# Reading a minibinder's interface with MftB, swap by swap

The surface in question belonged to MftB, a mycofactocin biosynthesis chaperone from Streptomyces. Most of it was helical, with methionines, leucines, isoleucines and a tryptophan exposed among a few polar side chains. Short stretches of strand and loop completed the patch.

The target sequence was: MTQSTDKTRVPEGTERVAGYDLQTEPDGSTTLILRTVGAPLELIEHRTYLDPHLTRSLLRALVRDLADVPDPGPRPEMAALIDAVRADDRTAIAAAGAAMNDRILSLWTDKGEAA

The starting design, a minibinder of 94 residues, was: SKKYKKAIAFPDLEKKDGKLILRIDNAILIDENGNLKIEIVLLLKDIKSKKEMLKVLKDFKKKQGVNVDFDVRPKGEDLEELEKIAEVEIKDDN

The predicted pose of the binder on its target:
């Protein structure tokens, strides 16, 4: 499952992650924050702690399991944003940001959370 | 350990039914290596004046913990008035 704000279903018993934050400490531990869709225009934060062993285990598992999966690269909105920032093009930055925001807001226009 | 060095935001300033409304949907965070992250904000405020708008932007910049480059975008009625309100730079917060 790639990162997705599109309308494809997520596997039963799972929640779509709209975003995440990853904070790794010098001791190798990680705070992983997952954001899922809550009430309209709200995100629910799930804050989790991975000790150094689990952090490294997760990294190795992802590298192993994705080794033969093509990298989709950034979404078009993010690619446009990267190009706009490199060009220092404020109009393009604003447009790309708006497109990304529209993608995110679409999470609340479905009649229910994708399951 | 990962630190963002700055952010960019495009607040929308709209006058509707005689009220000034400030909306910030997202911020673009830029780290020390030039990597980007979109932060979902979804702030909507009725404001009474330019001074109140400036307070909202300063509080937002303080919450982000990095310098935020604001480019306020006027929309809707009385664009000339809104453009004067929008000609503000918020430079001196960390």
């Amino acid at each position: 499952m790639t990162q997705s704000t599109d309308k494809t279903r997520v596997p039963e018993g799972t929640e779509r992650v709209a975003g995440y934050d990853l904070q790794t400490e010098p001791d190798g531990s990680t705070t992983l924050i997952l954001r899922t869709v809550g009430a309209p225009l709200e995100l629910i934060e799930h804050r989790t702690y991975l000790d150094p062993h689990l952090t490294r285990s997760l990294l190795r598992a992802l590298v192993r399991d994705l080794a033969d999966v093509p990298d989709p690269g950034p979404r078009p909105e993010m690619a446009a944003l990267i190009d706009a920032v490199r060009a220092d093009d404020r109009t393009a930055i604003a447009a790309a940001g708006a497109a990304m925001n529209d993608r995110i807001l679409s999470l609340w226009t479905d009649k229910g959370e994708a399951a | 350990s990962k630190k963002y060095k700055k952010a960019i935001a495009f607040p929308d300033l709209e006058k509707k039914d005689g009220k000034l409304i400030l909306r910030i949907d997202n911020a673009i965070l830029i780290d020390e290596n030039g990597n980007l992250k979109i932060e979902i904000v979804l702030l909507l405020k009725d404001i009474k004046s330019k001074k109140e708008m400036l307070k909202v932007l300063k509080d937002f910049k303080k919450k982000q913990g990095v310098n935020v480059d604001f480019d306020v975008r006027p929309k809707g009625e009385d664009l000339e008035e809104l453009e004067k309100i929008a000609e503000v730079e918020i430079k001196d917060d960390n």

All the structures and binding effects here were model predictions, and experiments might tell a different story.

At each step, one or two swaps were made in the best binder so far, which I'll call the incumbent, and the variant was ranked against it. The starting design held that title first, although the model could not settle on how it sat against the target.

## The binder's strands and the target's helices

Step 1 checked Leu36→Ile with Asp69→Ala in silico, and it looked like a wash. These swaps rebranched a hydrophobic side chain in the binder's fifth strand and removed a charge from its seventh. Neither design could be placed reliably, so there were no contacts to compare, and the start remained the incumbent.

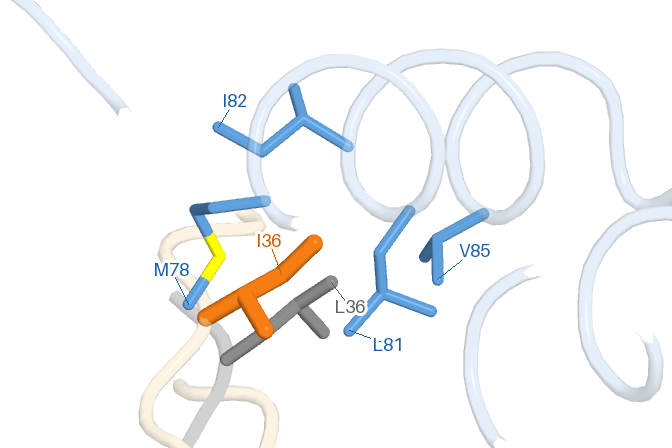
Binder swap Leu36→Ile is shown with the old side chain gray, the new one orange, and target residues Met78, Leu81, Ile82 and Val85 blue. Throughout, dashed lines are the polar contacts of just the one model drawn; only those that persist from model to model count as bonds in the text.

In step 2, the Ile28→Gln variant's predicted affinity for the target decreased. A polar amide replaced a hydrophobic, strand-favoring side chain in the binder's fourth strand. That may have cost useful nonpolar surface, but with both placements uncertain, no contact could explain the result.

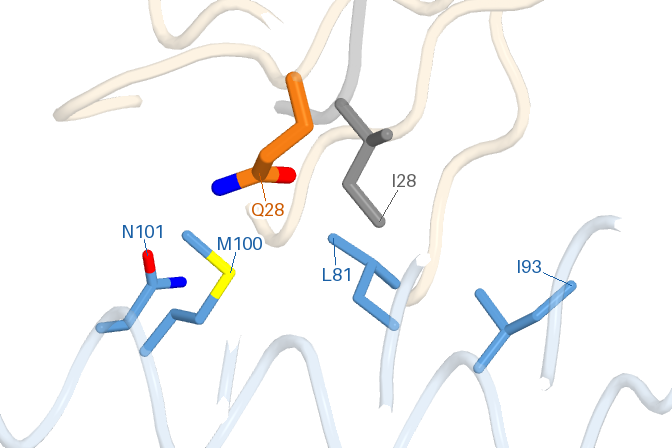
Binder swap Ile28→Gln appears with target residues Leu81, Ile93, Met100 and Asn101.

Step 3 weighed Asn26→Phe with Ile28→Val against the incumbent, and modelled binding was judged far better. The binder now took a definite position. On its fourth strand, Phe26 lay across the target's Gly97, Met100, Asn101 and Ile104, while Val28 met the target's Leu81.

A glycine leaves a shallow hollow on a helix, which plausibly suited a flat aromatic ring. The swaps arrived together, however, so neither could claim the credit alone. Both were carried forward.

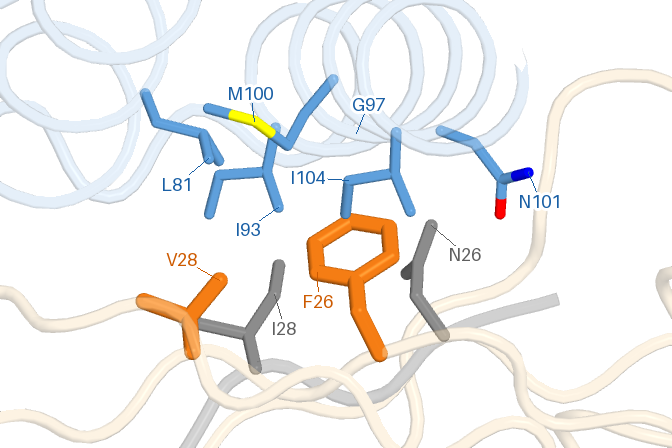
Binder swaps Asn26→Phe and Ile28→Val appear with target residues Leu81, Gly97, Met100, Asn101 and Ile104.

Step 4 tested Ile38→Pro in silico, and it looked like a large downgrade. The binder's Ile38 had reached from the fifth strand to the target's Met78 and Met100; with proline, the complex lost its definition. Proline lacks the backbone hydrogen used in strand pairing, so it probably disturbed the sheet as well as the methionine contacts.

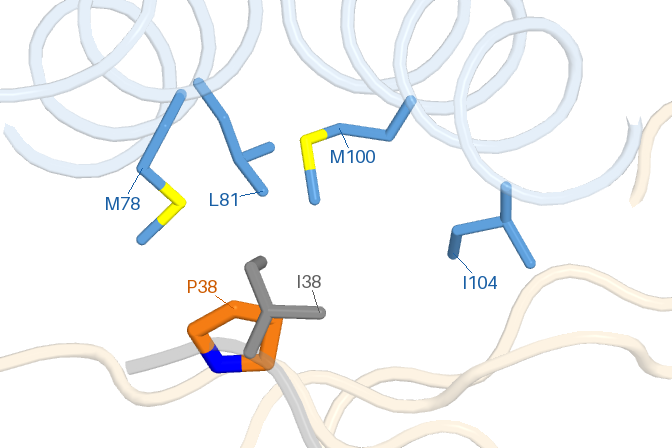
Binder swap Ile38→Pro appears with target residues Met78, Leu81, Met100 and Ile104.

## The binder's loops and the patch around target Ile104

In step 5, the variant carrying Asp25→Ser and Pro74→Tyr lost predicted affinity. Both swaps sat in binder loops. Asp25 had hydrogen-bonded to the target's Asn101, whereas serine leaned on the target's Ile104, and position 74 made no lasting contact either way.

The binder also shifted. Its Leu36 left the target's Leu81, and its Asp12 bonded to the target's Asn101 while nearing the like charge of target Asp102. That repulsion may have contributed, though the blame could not be divided between the swaps.

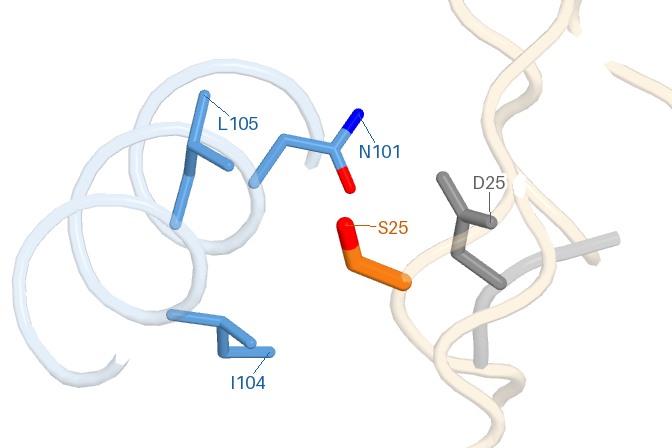
Binder swap Asp25→Ser appears with target residues Asn101, Ile104 and Leu105.

Step 6 compared Ile40→Ser with the incumbent, and computed binding was judged far worse. On the binder's fifth strand, Ile40 had bridged the target's Leu43 and Ile104, one in a strand and one in a helix. Serine was presumably too small and polar for that job, and no dependable arrangement remained.

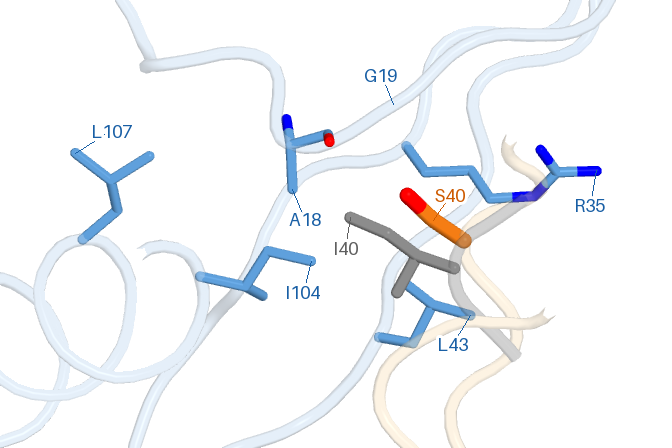
Binder swap Ile40→Ser appears with target residues Ala18, Leu43, Ile104 and Leu107.

Step 7 checked Val72→Phe in silico, and it looked like a severe downgrade. This binder loop residue had only grazed the target's Arg90 and Ala94, and phenylalanine merely brushed Ala94. So small a change in contacts did not explain the loss; perhaps the loop could not accommodate the ring.

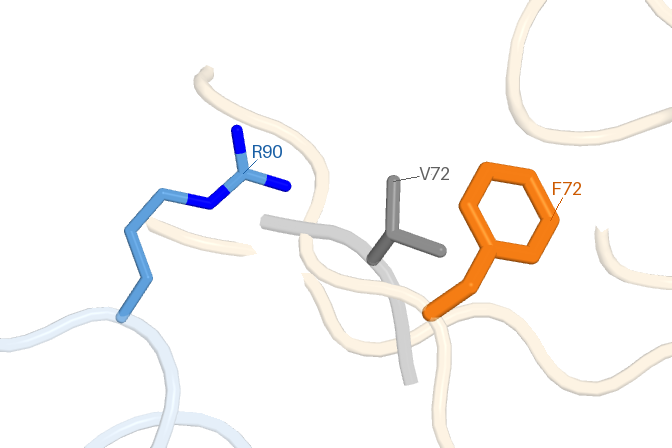
Binder swap Val72→Phe appears with target residue Arg90.

In step 8, the Leu42→Arg variant's expected affinity fell sharply. Leu42, on the binder's sixth strand, had rested against the target's Trp108, and with arginine the model no longer placed the binder with any certainty. Arginine can stack on tryptophan, but this site seemed to prefer a compact, uncharged side chain.

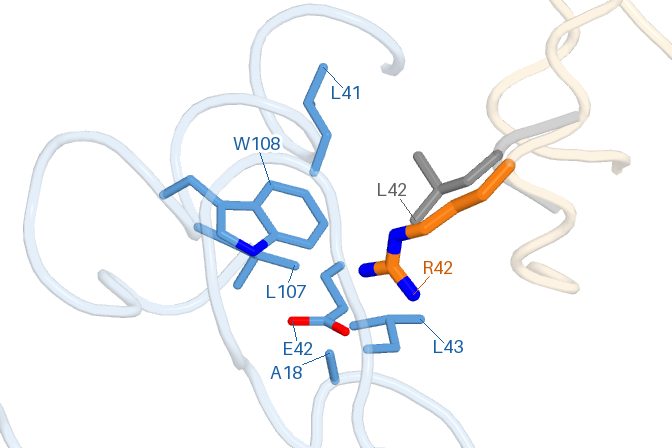
Binder swap Leu42→Arg, laid onto the earlier design's pose, appears with target residues Leu41, Leu43, Leu107 and Trp108.

Step 9 set Asp25→Lys against the incumbent, and predicted binding was judged worse. Lysine kept a hydrogen bond to the target's Asn101 and reached its Leu105. Elsewhere, binder Leu44 and Arg73 picked up target Leu41 and Ala98, respectively, but binder Phe26 lost target Gly97 and binder Leu42 lost target Trp108. The new contacts apparently did not repay those losses or the reversal of charge.

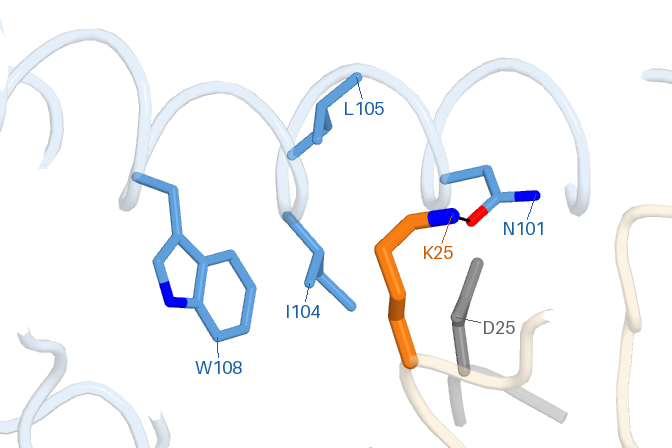
Binder swap Asp25→Lys appears with target residues Asn101, Ile104, Leu105 and Trp108.

Step 10 tried Pro74→Lys in silico, and it looked like an upgrade. Neither residue held on to the target from this loop, but the binder's Lys37 gained a hydrogen bond to the backbone of target Tyr20. Releasing proline's constraint or adding a positive charge might have let the binder settle differently, although nothing local explained the gain. Lys74 joined the incumbent.

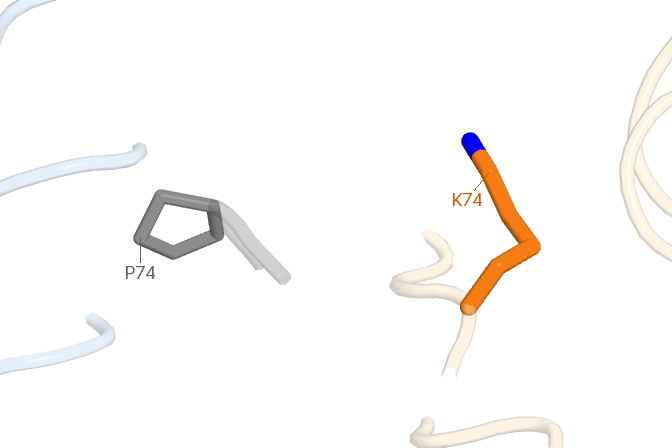
Binder swap Pro74→Lys is shown with the old binder laid onto the new pose and no target residue near enough to draw.

In step 11, the Ile40→Asp variant's modelled affinity dropped steeply. In this incumbent, Ile40 had nestled among the target's Ala18, Leu43 and Ile104, while the variant had no trustworthy placement. Burying a carboxylate without a partner is costly, so, as with serine, polarity was a likely culprit.

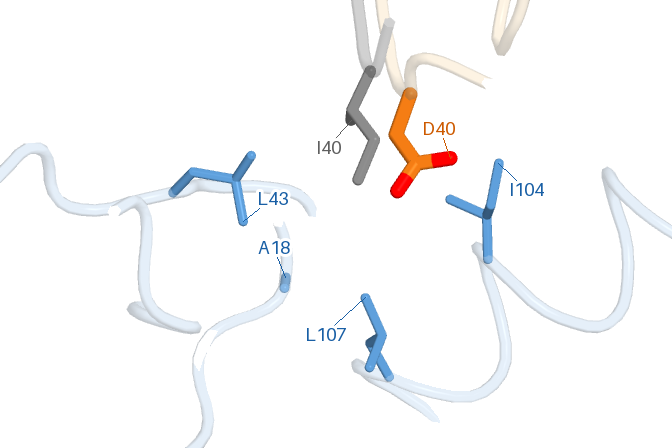
Binder swap Ile40→Asp, laid onto the earlier design's pose, appears with target residues Ala18, Leu43, Ile104 and Leu107.

## The helical surface from target Met78 to Ala94

Step 12 ranked Leu36→Ile, now alone, against the incumbent, and computed binding was judged far worse. Leucine had covered the target's Met78, Leu81, Ile82 and Val85; isoleucine kept Ile82 and Val85 and added target Arg86. Binder Phe26 gained target Leu81, while binder Ile38 lost target Met100.

Branching closer to the backbone evidently changed the fit. This swap had been part of a neutral pair in step 1, perhaps because there was then no settled interface to spoil.

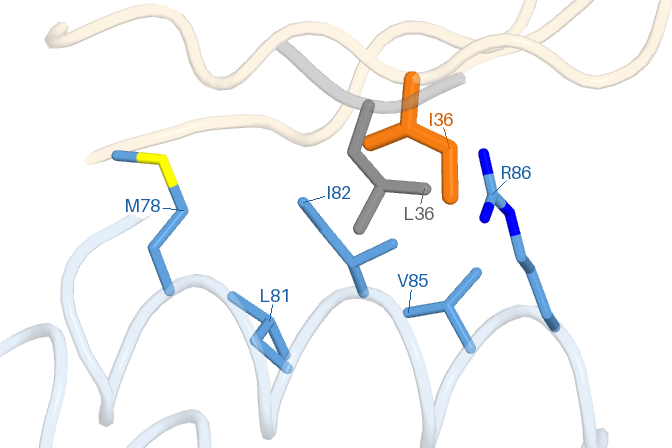
Binder swap Leu36→Ile appears with target residues Met78, Leu81, Ile82, Val85 and Arg86.

Step 13 checked Asp71→Ile in silico, and it looked like an improvement. On the binder's seventh strand, aspartate had scarcely reached the target's Ala94, whereas isoleucine sat against its Arg90, Ile93 and Ala94. That arginine also gained a salt bridge with binder Asp69 and a hydrogen bond with the backbone of binder Phe70.

A hydrophobic, strand-favoring residue plausibly seated this segment and lined up its neighbors for polar contacts. Ile71 was carried forward.

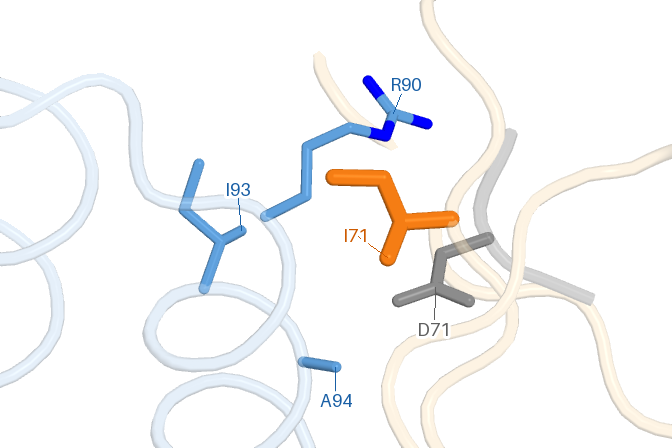
Binder swap Asp71→Ile appears with target residues Arg90, Ile93 and Ala94.

## Target Asn101 and the surrounding hydrophobic surface

In step 14, the variant combining Asp25→Gln and Asp78→Trp lost a great deal of predicted affinity. Glutamine still hydrogen-bonded to the target's Asn101, now to its backbone too, and binder loop position 78 found no steady partner before or after. However, binder Ile8, Leu36 and Lys37 lost their respective contacts with target Ile93, Leu81 and Tyr20. This suggested a wider loosening, which either swap could have caused.

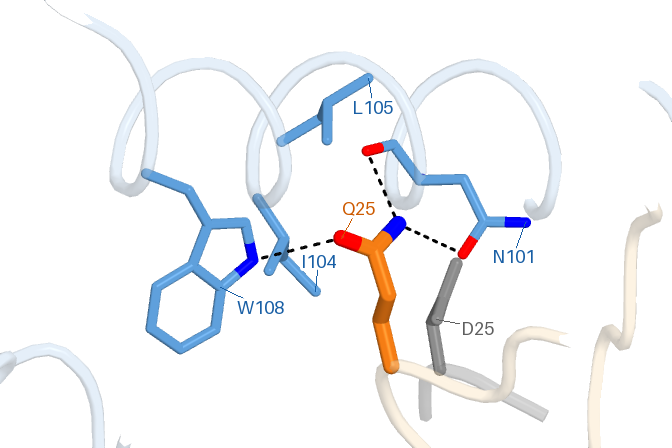
Binder swap Asp25→Gln appears with target residues Asn101, Ile104, Leu105 and Trp108.

Step 15 compared Ile40→Pro with the incumbent, and modelled binding was judged worse. Proline kept the target's Leu43 and lost its Ile104, touching its Ala18, Gly19, Arg35 and Trp108 instead. Binder Glu39 gained a salt bridge to target Arg35, and binder Phe26 and Leu42 reached target Trp108 and Val37, respectively.

The added contacts apparently failed to offset losing target Ile104 or straining the strand. Staying nonpolar may explain why proline cost less than serine or aspartate had in earlier incumbents.

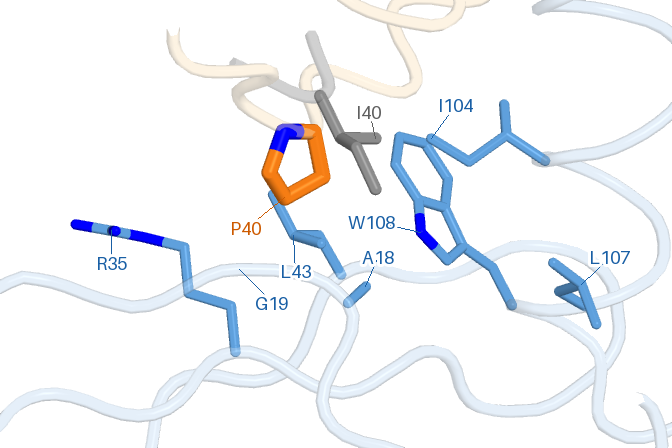
Binder swap Ile40→Pro appears with target residues Ala18, Gly19, Arg35, Leu43, Ile104 and Trp108.

Step 16 examined Asp25→Asn in silico, and it looked like a downgrade. Asparagine preserved the hydrogen bond and close fit to the target's Asn101 and even added its Leu105, so the contacts gave no explanation. Every replacement tried here had removed a negative charge, hinting that the carboxylate itself mattered, possibly to the shape of the binder's loop.

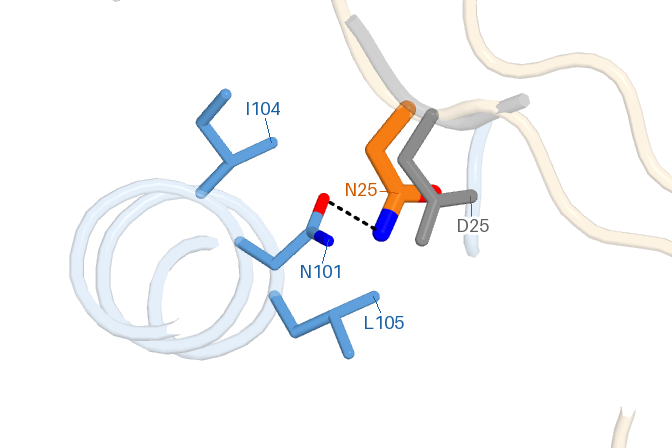
Binder swap Asp25→Asn appears with target residues Asn101, Ile104 and Leu105.

In step 17, with Phe26→Asn and Asp69→Ile together, expected affidity decreased greatly. Asparagine stayed on the target's Met100 and hydrogen-bonded to its Asn101, but gave up its Gly97 and Ile104. Isoleucine made no lasting contact where aspartate had paired with target Arg90.

Binder Asp25 gained target Leu105, yet the hydrogen bonds from binder Asp25, Lys37 and Phe70 to the target disappeared. Losing the ring and losing the salt bridge could each have hurt, and this step could not separate them.

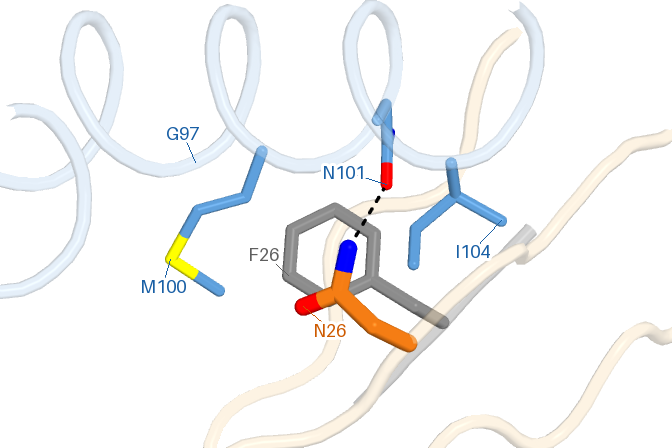
Binder swap Phe26→Asn appears with target residues Gly97, Met100, Asn101 and Ile104.

Step 18 weighed Leu36→Trp against the incumbent, and predicted binding was judged worse. Tryptophan retained the target's Leu81, Ile82 and Val85 and added its Met78, while binder Val28 gained target Met78 and Met100. Meanwhile, binder Ile8 left target Ile93 and binder Ile71 left target Arg90. The bulky ring may have extended its own contacts at the expense of the fit farther along.

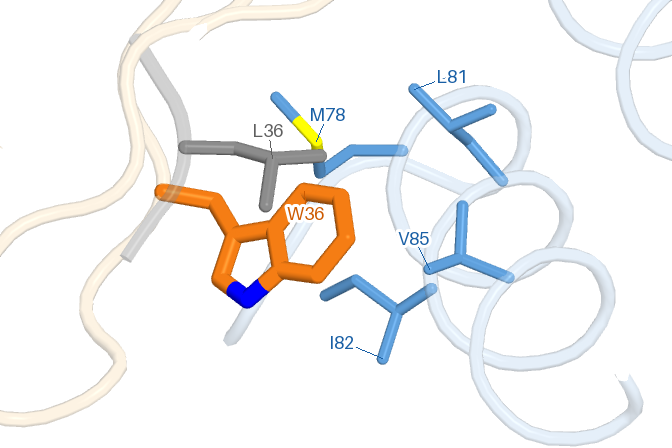
Binder swap Leu36→Trp appears with target residues Met78, Leu81, Ile82 and Val85.

## The whole interface

The best design overall was the incumbent from step 13, carrying Asn26→Phe, Ile28→Val, Asp71→Ile and Pro74→Lys. Its predicted binding ranked far above the start's, and its interface was modelled with confidence.

Its sequence was: SKKYKKAIAFPDLEKKDGKLILRIDFAVLIDENGNLKIEIVLLLKDIKSKKEMLKVLKDFKKKQGVNVDFIVRKKGEDLEELEKIAEVEIKDDN

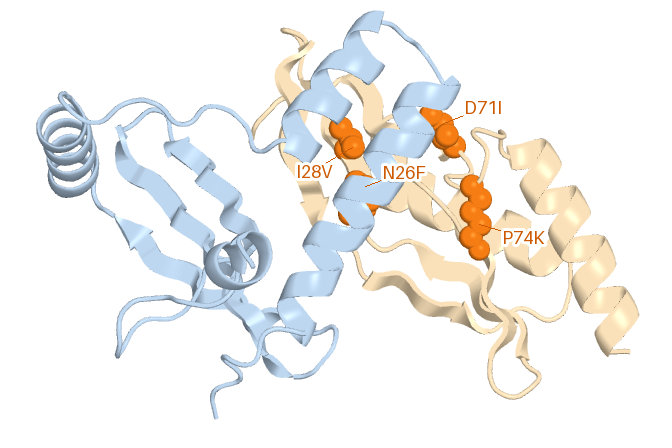
The final complex is shown with the target pale blue, the binder pale orange, and the side chains that differ from the start as orange spheres.

So what did this target want from a binder? The predictions favored a sheet presenting well-fitted hydrophobic side chains to its helices. That meant an aromatic ring at binder position 26 over target Gly97, valine at 28 and leucine at 36 around target Leu81, and isoleucine at 38 against the methionines. It also meant isoleucine at binder position 40 between target Leu43 and Ile104, leucine at 42 beside target Trp108, and isoleucine at 71, which joined binder Ile8 and Phe10 around target Ile93.

Among polar contacts, the predictions favored aspartate at binder position 25, which shared target Asn101 with binder Arg73. The best model also paired binder Asp69 and the Phe70 backbone with target Arg90, and binder Lys37 with target Tyr20 and Asp21, although no step isolated those pairings. Lysine was preferred to proline at binder position 74, apparently for indirect reasons.

Within the binder, the predictions argued against proline in the fifth strand, polar or charged residues at 40 and 42, a bulky ring at 72, and different branching or extra bulk at 36. Above all, they gave little reward to new contacts that came at the cost of the existing fit.